Designing a nanobody against HisH

The target is the imidazole glycerol phosphate synthase subunit HisH from Methanopyri, with this sequence: MAVVEYGVGNLNSIYRAIKTVGHEPVITDDPEQVRAADAVVLPGVGHFGAAAERLKERGLDDAVLDGVGTVPVLGICLGMQLLMEESMEAPGVEGLGVFEGTCVRLPEGVKVPHMGWNEVRFECKLFEEFDGEMFYFVHSYRVSPENSKIVLGTTEYGEEFPSVIGDEKRRVYGTQFHPEKSGPIGLSLLEKVLEEG

The starting nanobody, numbered sequentially along its chain, is: QVQLVESGGGLVQSGDSLRLSCTASGRTRGIFVYGWYRQAPGKRRELVADIFNDGRTDYADSVKGRFTISRDNTKDTVYLQMNSLKPEDTAVYYCNAEDVRGGRQYWGKGTQVTVSS

Here is the predicted structure of the unmutated complex.
């Protein structure tokens, strides 16, 4: 399985998490290694525009899209947001467009970034065992999907927002939280996506 | 941006076979599944069969064992082999394609299949 490397974030935590759940990750910026993988993890922190540009420069955007519908694809934090069409963080810059919609900043009246542990309420069978569990968040933007059917989990922070999105038919999922930093429950969710997603 | 053209429909007798074809053209990169759907008069459009890029297939219970979906990747063509046809199979048959981006669906205009008793 491939962990996509495109010059953002520290990949050590996700690498170790994947090994801990019994898989052999390859950290790679080579589109052909991504296409050959039996699962794809798109991690990331930082700026949407810079990340989207770096993906396109290496052809990694197309490589990730080629995995959608064929192998499990998981976007984490910024990687989740990159699954959207666009973001208010970078007007005019296109995301991967797996899910219709945009990303918006967290509302006025709460501390930004949202940093710490928070509850996720799941409304899907795949993740029902995780309903009400706590996960680690660190983000300033959140997804705003056009289609509510892709919302698999929600979190309260000044407003209710989608903290998990996905489509079982396309085998693609996103988490706003970092499962690799969310203790044993986070590792169990990561394992579930990679094995059953 | 993707165009789907069905062919092979017609009038047949109960027990006969037909083979439907669907040819895709345009920007077919990103299509991860093709499907056949059907709609009888006064009924909802229903899935008949799907075929995914990795070769996985699904069938409606009502056609399992009688119908076979297949594709020719070199021609962007999807087939539905329909054997042991019954009057209950009478419907307009539609080709469908679904794109990984947005889950956008494309539909053909349909081809009529009529099975007389």
């Amino acid at each position: 399985m491939a962990v996509v490397e495109y010059g953002v974030g520290n990949l050590n935590s996700i690498y170790r998490a994947i090994k801990t759940v019994g898989h052999e990750p390859v950290i790679t910026d080579d589109p052909e290694q991504v296409r050959a993988a039996d699962a794809v993890v798109l991690p990331g922190v930082g700026h949407f525009g810079a990340a989207a540009e770096r993906l396109k420069e290496r052809g990694l955007d197309d490589a990730v899209l080629d995995g959608v519908g064929t192998v499990p694809v998981l976007g984490i934090c910024l990687g989740m947001q990159l699954l959207m069409e666009e973001s208010m963080e970078a007007p005019g810059v296109e995301g991967l467009g797996v899910f219709e919609g945009t990303c918006v900043r967290l509302p006025e009246g709460v501390k930004v970034p949202h940093m710490g542990w928070n509850e996720v309420r799941f409304e899907c069978k795949l993740f029902e065992e995780f309903d009400g569990e706590m996960f680690y968040f660190v983000h300033s933007y959140r997804v705003s999907p056009e289609n509510s059917k892709i919302v698999l989990g929600t979190t309260e922070y000044g407003e209710e927002f989608p903290s998990v999105i996905g489509d079982e038919k396309r085998r693609v999922y996103g988490t706003q939280f970092h499962p690799e930093k969310s203790g044993p429950i986070g590792l169990s969710l990561l394992e579930k996506v990679l094995e059953e997603g | 941006q993707v165009q789907l053209v069905e062919s092979g429909g017609g009038l047949v007798q109960s027990g006969d076979s037909l083979r439907l074809s669907c040819t895709a053209s345009g920007r077919t990169r990103g299509i991860f599944v093709y499907g056949w759907y059907r709609q009888a008069p006064g009924k909802r459009r229903e899935l008949v069969a799907d075929i995914f890029n990795d070769g996985r297939t699904d069938y409606a219970d009502s056609v399992k064992g009688r119908f076979t979906i297949s594709r020719d990747n070199t021609k962007d063509t999807v087939y539905l082999q329909m054997n042991s046809l019954k009057p209950e199979d009478t419907a307009v048959y539609y080709c469908n394609a679904e794109d990984v981006r947005g889950g956008r669906q494309y539909w053909g205009k349909g081809t009529q299949v009529t099975v007389s008793s």

All structures and effects of sequence changes here are inferred from computer predictions, not measured.

In predicted binding, is the Gly102Ile and Gly103Ile mutant an improvement or a regression over the starting design? A large regression. In CDR3, Gly102 hydrogen-bonds backbone to backbone with the target's Gly97 and Val98, while Gly103 grazes target Val98 and Arg170. The mutant cannot be placed reliably, perhaps because branched side chains restrict a loop that needs glycine's freedom.

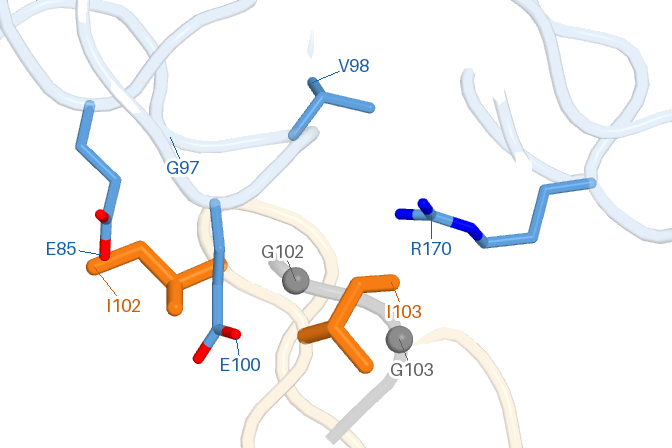
Gly102Ile and Gly103Ile near target Gly97, Val98 and Arg170, with old side chains gray, new ones orange and target residues blue. Only one of the repeated predictions is pictured each time, with dashes for its possible hydrogen bonds; some don't hold up in repeat predictions, and the text doesn't count them.

If we introduce Asp54His and Gly102Trp, should we expect improvement? No, expect a decline. In CDR2, Asp54 only brushes target Thr70, whereas histidine reaches Arg171 and the Lys169 backbone. Tryptophan meets target Glu85, Phe99 and Glu100, but the backbone bond to Val98 goes, as do the binder's Phe32 contacts with target Gly69 and Lys169. The new contacts apparently do not repay those losses.

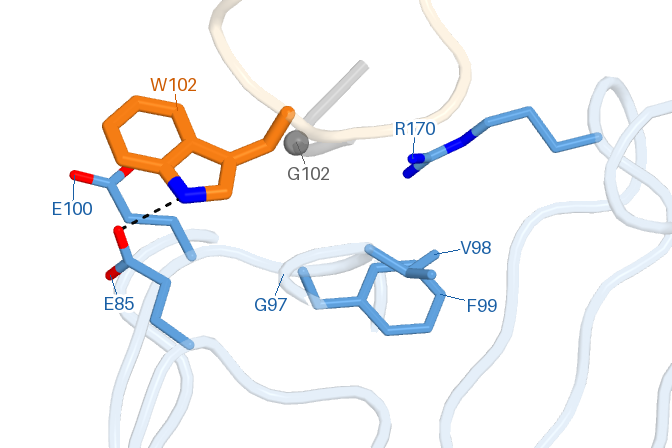
Gly102Trp beside target Glu85, Gly97, Val98, Phe99 and Glu100.

Do Phe32Glu and Val100Tyr make the modelled binder stick better? No, much worse, and no dependable arrangement emerges. Phe32 in CDR1 lies against target Gly69, Lys169 and Arg170; Val100 in CDR3 rests on target Val68 and hydrogen-bonds through its backbone to Arg170. Losing the ring, crowding the valine's site, or both could be responsible.

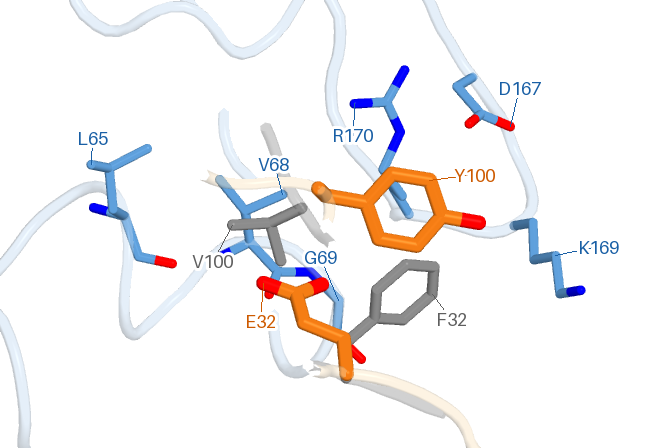
Phe32Glu and Val100Tyr, laid onto the earlier pose, near target Val68, Gly69, Lys169 and Arg170.

Does the Phe32Tyr and Val100Ala mutant gain or lose predicted affinity? It loses affinity. Both positions keep their partners, so the contacts offer no clear explanation. Alanine may cover target Val68 less fully, but this pair cannot separate the two changes.

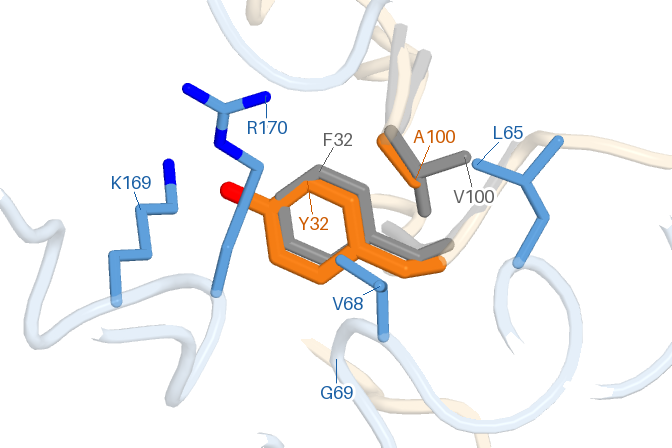
Phe32Tyr and Val100Ala with target Val68, Gly69, Lys169 and Arg170.

Which is predicted to bind more strongly, Val100Thr or the working design, still the starting sequence? The working design, by far. Threonine has nearly valine's shape but puts a hydroxyl where a methyl was, and the model no longer settles on a complex. The spot beside target Val68 may prefer a nonpolar group, though that hardly accounts for so large a loss.

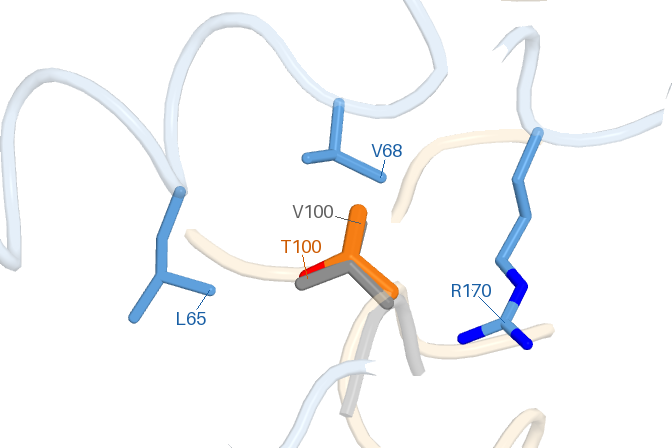
Val100Thr near target Leu65, Val68 and Arg170.

Do Asp54Glu and Val100Ser weaken or strengthen predicted binding? They weaken it. The longer glutamate gains a salt bridge to target Arg171, and serine keeps valine's contacts with Val68 and Arg170. A smaller nonpolar surface may be the cost. Since this serine mutant stays in place, polarity alone seems not to explain threonine's result.

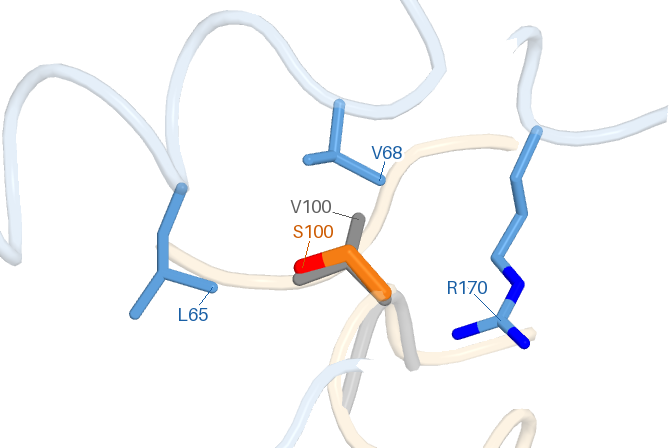
Val100Ser near target Leu65, Val68 and Arg170.

Is the Asp54Leu and Arg104Asn mutant a predicted improvement or a regression? A severe regression, with no trustworthy placement. Asp54 only skims target Thr70, and Arg104 in CDR3 only skims target Glu100. Both charges are removed, but such faint contacts do not explain the result.

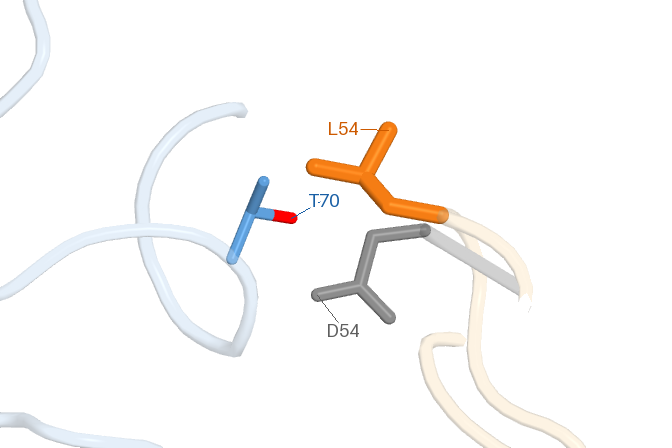
Asp54Leu, laid onto the earlier pose, beside target Thr70.

Should we expect Glu98Leu and Asp99Asn to improve the binder? No, expect a steep decline, with the binding position left uncertain. Glu98 in CDR3 forms a salt bridge with target Lys169, despite lying near the like-charged Asp167, and Asp99 lightly meets target Arg170. Neutralizing both plausibly removes attraction to this basic loop.

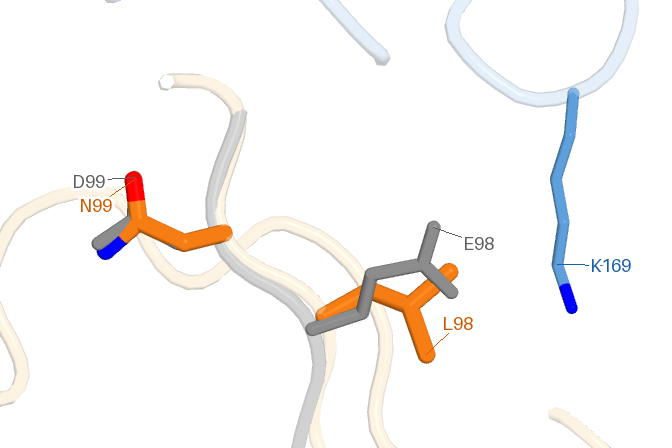
Glu98Leu and Asp99Asn near target Lys169.

Do Gly30Tyr and Asp50Glu help the modelled binder hold on? Yes, predicted binding improves, and this mutant becomes the working design. Neither original residue makes steady contact. Tyr30 in CDR1 now lies against Leu65 in a target helix and hydrogen-bonds to Asp62, while Glu50 in CDR2, one carbon longer than aspartate, forms a salt bridge with target Lys169. Either or both may supply the gain.

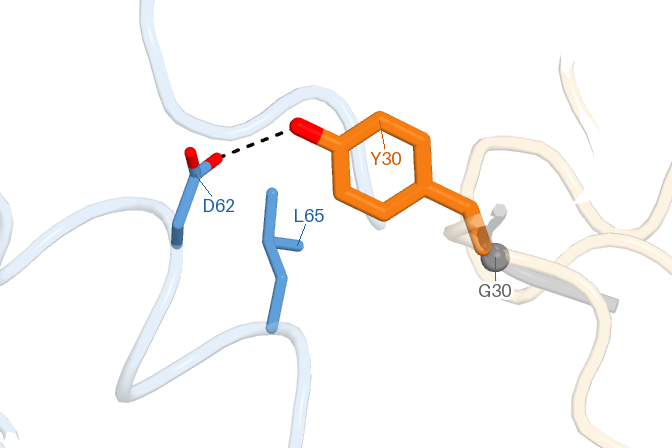
Gly30Tyr with target Asp62 and Leu65.

Does predicted affinity rise or fall with Phe52Tyr and Gly102Tyr? It falls. The ring at CDR2 position 52 still touches target Lys169. Tyr102 keeps both backbone bonds and adds contact with target Glu85 and Glu100, so lost contacts are not the explanation.

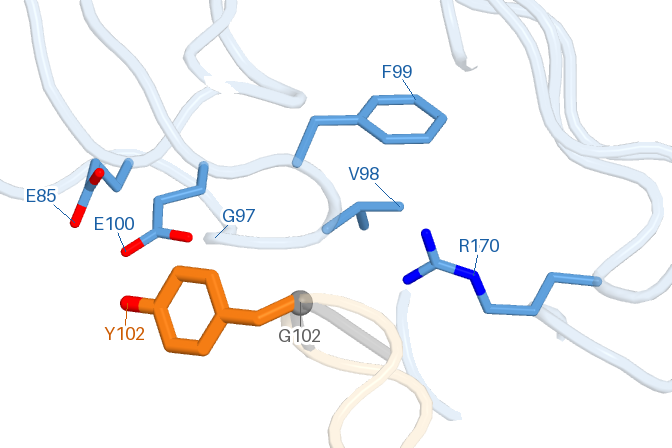
Gly102Tyr among target Glu85, Gly97, Val98 and Glu100.

Between Phe32Tyr alone and the working design, which should bind more strongly? The mutant appears stronger, and it is carried forward. The ring stays against target Gly69 and Arg170 but leaves Lys169, which does not explain the gain; a hydroxyl may simply suit these polar surroundings. This points to alanine as the problem in the earlier pairing with Val100Ala, although the background has since changed.

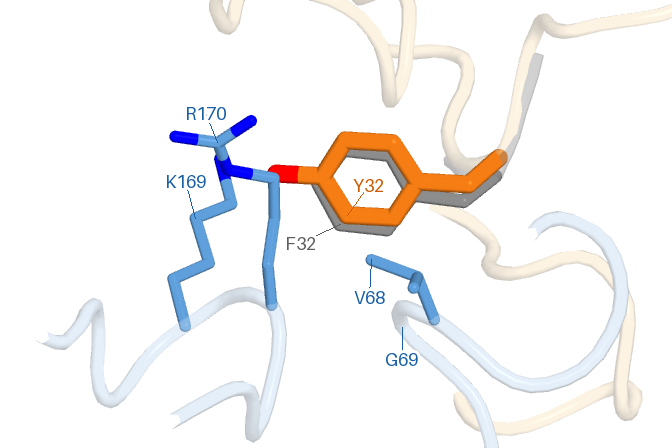
Phe32Tyr beside target Gly69, Lys169 and Arg170.

Do Gly102Val and Gly103Ile strengthen or weaken modelled binding? They weaken it greatly. Val102 touches target Glu85 but loses the backbone bond to Val98, and Ile103 merely grazes target Arg170. Elsewhere, the binder's Arg29 loses its salt bridge to target Asp62, while its Tyr32 reaches target Lys169 and its Asp54 pairs with target Arg171. A stiffer loop may be shifting the whole interface.

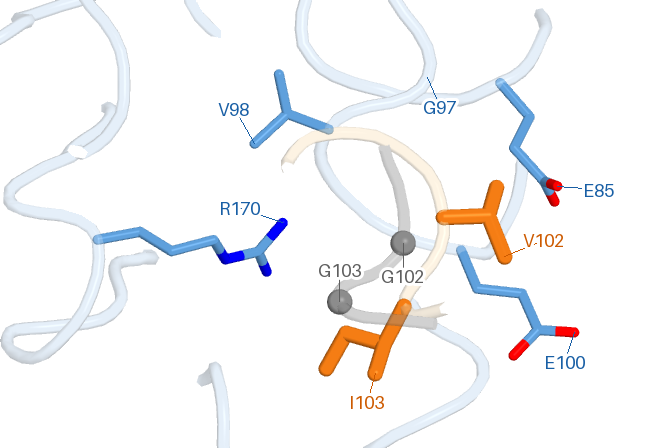
Gly102Val and Gly103Ile near target Glu85, Gly97, Val98 and Arg170.

Are Tyr30Trp and Arg101Thr a step forward or back in predicted binding? A step back. Tryptophan covers target Asp62, Leu65 and Asp66 but lacks tyrosine's hydrogen bond. In CDR3, threonine keeps contact with target Leu65 but loses arginine's bond to the Leu96 backbone. The salt bridge from binder Arg29 to target Asp62 also goes, so lost polar contacts are a plausible cause.

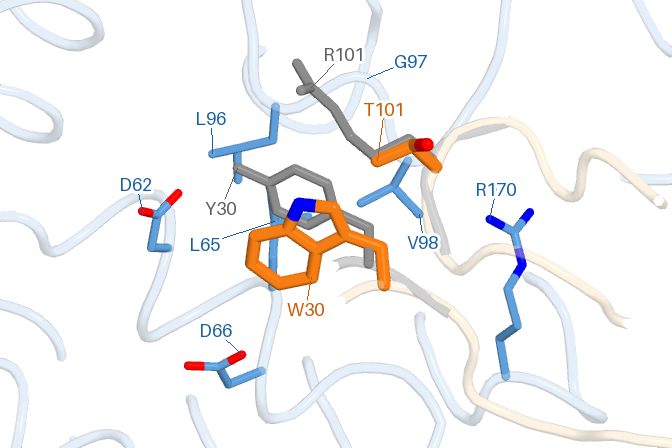
Tyr30Trp and Arg101Thr with target Asp62, Leu65, Asp66 and Leu96.

If we make Gly102Ser, should the binder improve? No, expect it to worsen. Glycine's backbone bonds to target Gly97 and Val98 give way to glancing contacts. That even a small side chain costs something suggests glycine's flexibility or compactness matters here.

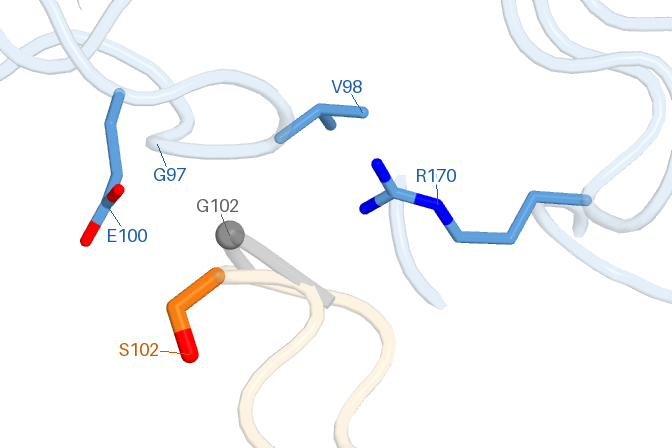
Gly102Ser near target Gly97, Val98, Glu100 and Arg170.

Does Phe52Val tighten the predicted grip? No, it loosens it. The ring lay against target Lys169, which valine scarcely reaches. The binder's Arg56 trades a bond to the target's Gly69 backbone for one to Lys169, and both it and Asp54 engage target Arg171, apparently without making up for the ring.

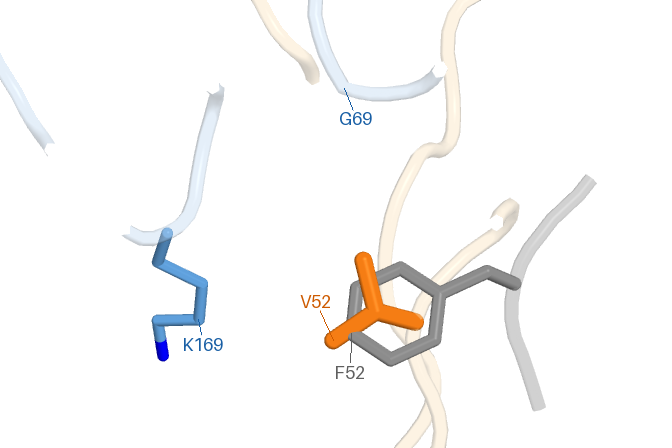
Phe52Val near target Gly69 and Lys169.

Does the Asp54Asn and Arg101Lys mutant gain or lose computed affinity? It gains, and becomes the working design. Asn54 rests on target Thr70, as aspartate did in the preceding working design. Lys101 keeps a positive charge but lies against target Gly97, giving up Leu65 and the Leu96 backbone bond, and binder Arg56 loses its bond to target Gly69. These contacts do not explain the gain, and neither change can be credited alone.

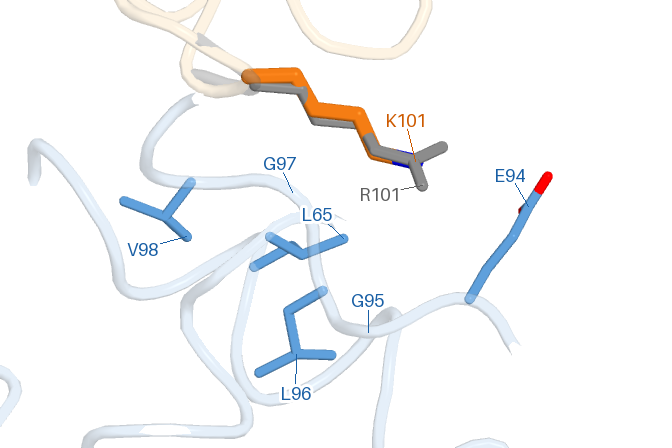
Arg101Lys near target Leu65, Leu96 and Gly97.

Set against the working design, how should Tyr32Asp with Val100Ile rank? Its predicted binding is far weaker, with no reliable fit. Aspartate removes the ring from target Gly69 and Arg170, and isoleucine adds bulk beside target Val68. Either could unsettle the interface.

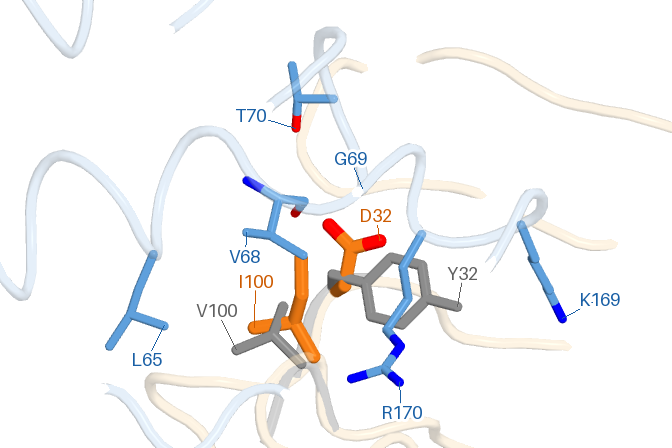
Tyr32Asp and Val100Ile, laid onto the earlier pose, near target Val68, Gly69 and Arg170.

Do Tyr32Asp and Gly102Asn weaken or strengthen predicted binding? They weaken it sharply, and the model finds no convincing complex. The changes remove both the ring against target Gly69 and Arg170 and the glycine bonded to target Gly97 and Val98. Every mutant with an acid at position 32 fares very badly, though each carries another change.

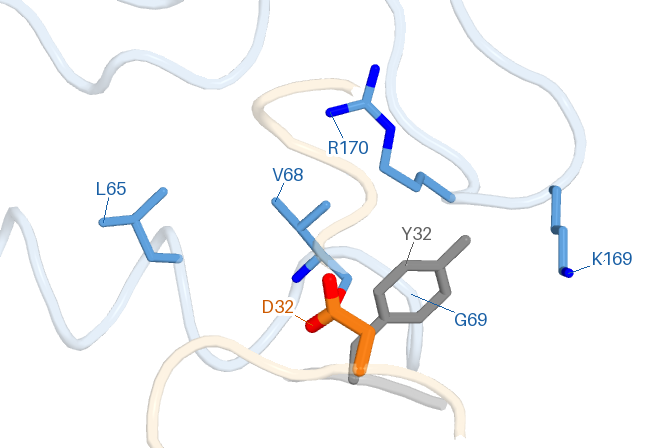
Tyr32Asp, laid onto the earlier pose, near target Gly69, Lys169 and Arg170.

The best design carries Gly30Tyr, Phe32Tyr, Asp50Glu, Asp54Asn and Arg101Lys. It is predicted to bind far better than the start, with a confidently modelled interface: QVQLVESGGGLVQSGDSLRLSCTASGRTRYIYVYGWYRQAPGKRRELVAEIFNNGRTDYADSVKGRFTISRDNTKDTVYLQMNSLKPEDTAVYYCNAEDVKGGRQYWGKGTQVTVSS

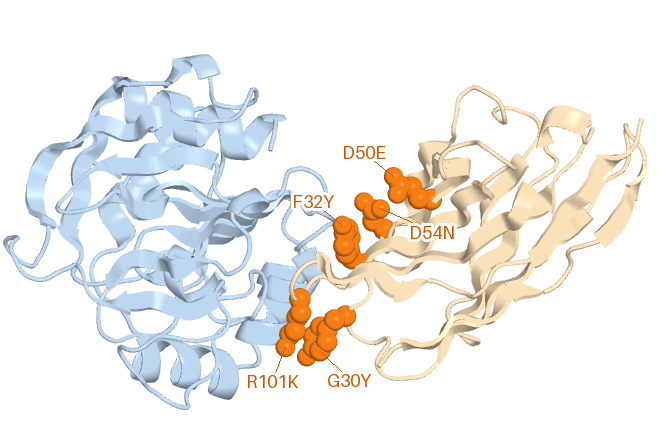
The final complex, with the target pale blue, the binder pale orange and the side chains that differ from the start as orange spheres.

Along the target's helix, the predictions favor binder Arg29 pairing with Asp62 and Asp66, and a tyrosine at 30 that covers Leu65 while hydrogen-bonding to Asp62. Around the target's basic Lys169 and Arg170 loop, they favor glutamates at binder positions 50 and 98 and aromatic rings at 32 and 52, with tyrosine preferred at 32. In CDR3, they favor Val100 against target Val68 and Gly102 for backbone bonding to target Gly97 and Val98. Lys101 and Asn54 are favored as a pair.

The predictions discourage replacing Val100 or Gly102, shrinking the ring at 52 and, on the evidence of paired changes only, putting an acid at 32, a branched residue at 103 or neutral residues at 98 and 99. Extra contacts alone do not ensure a better prediction; this target appears to favor additions that leave its existing anchors in place.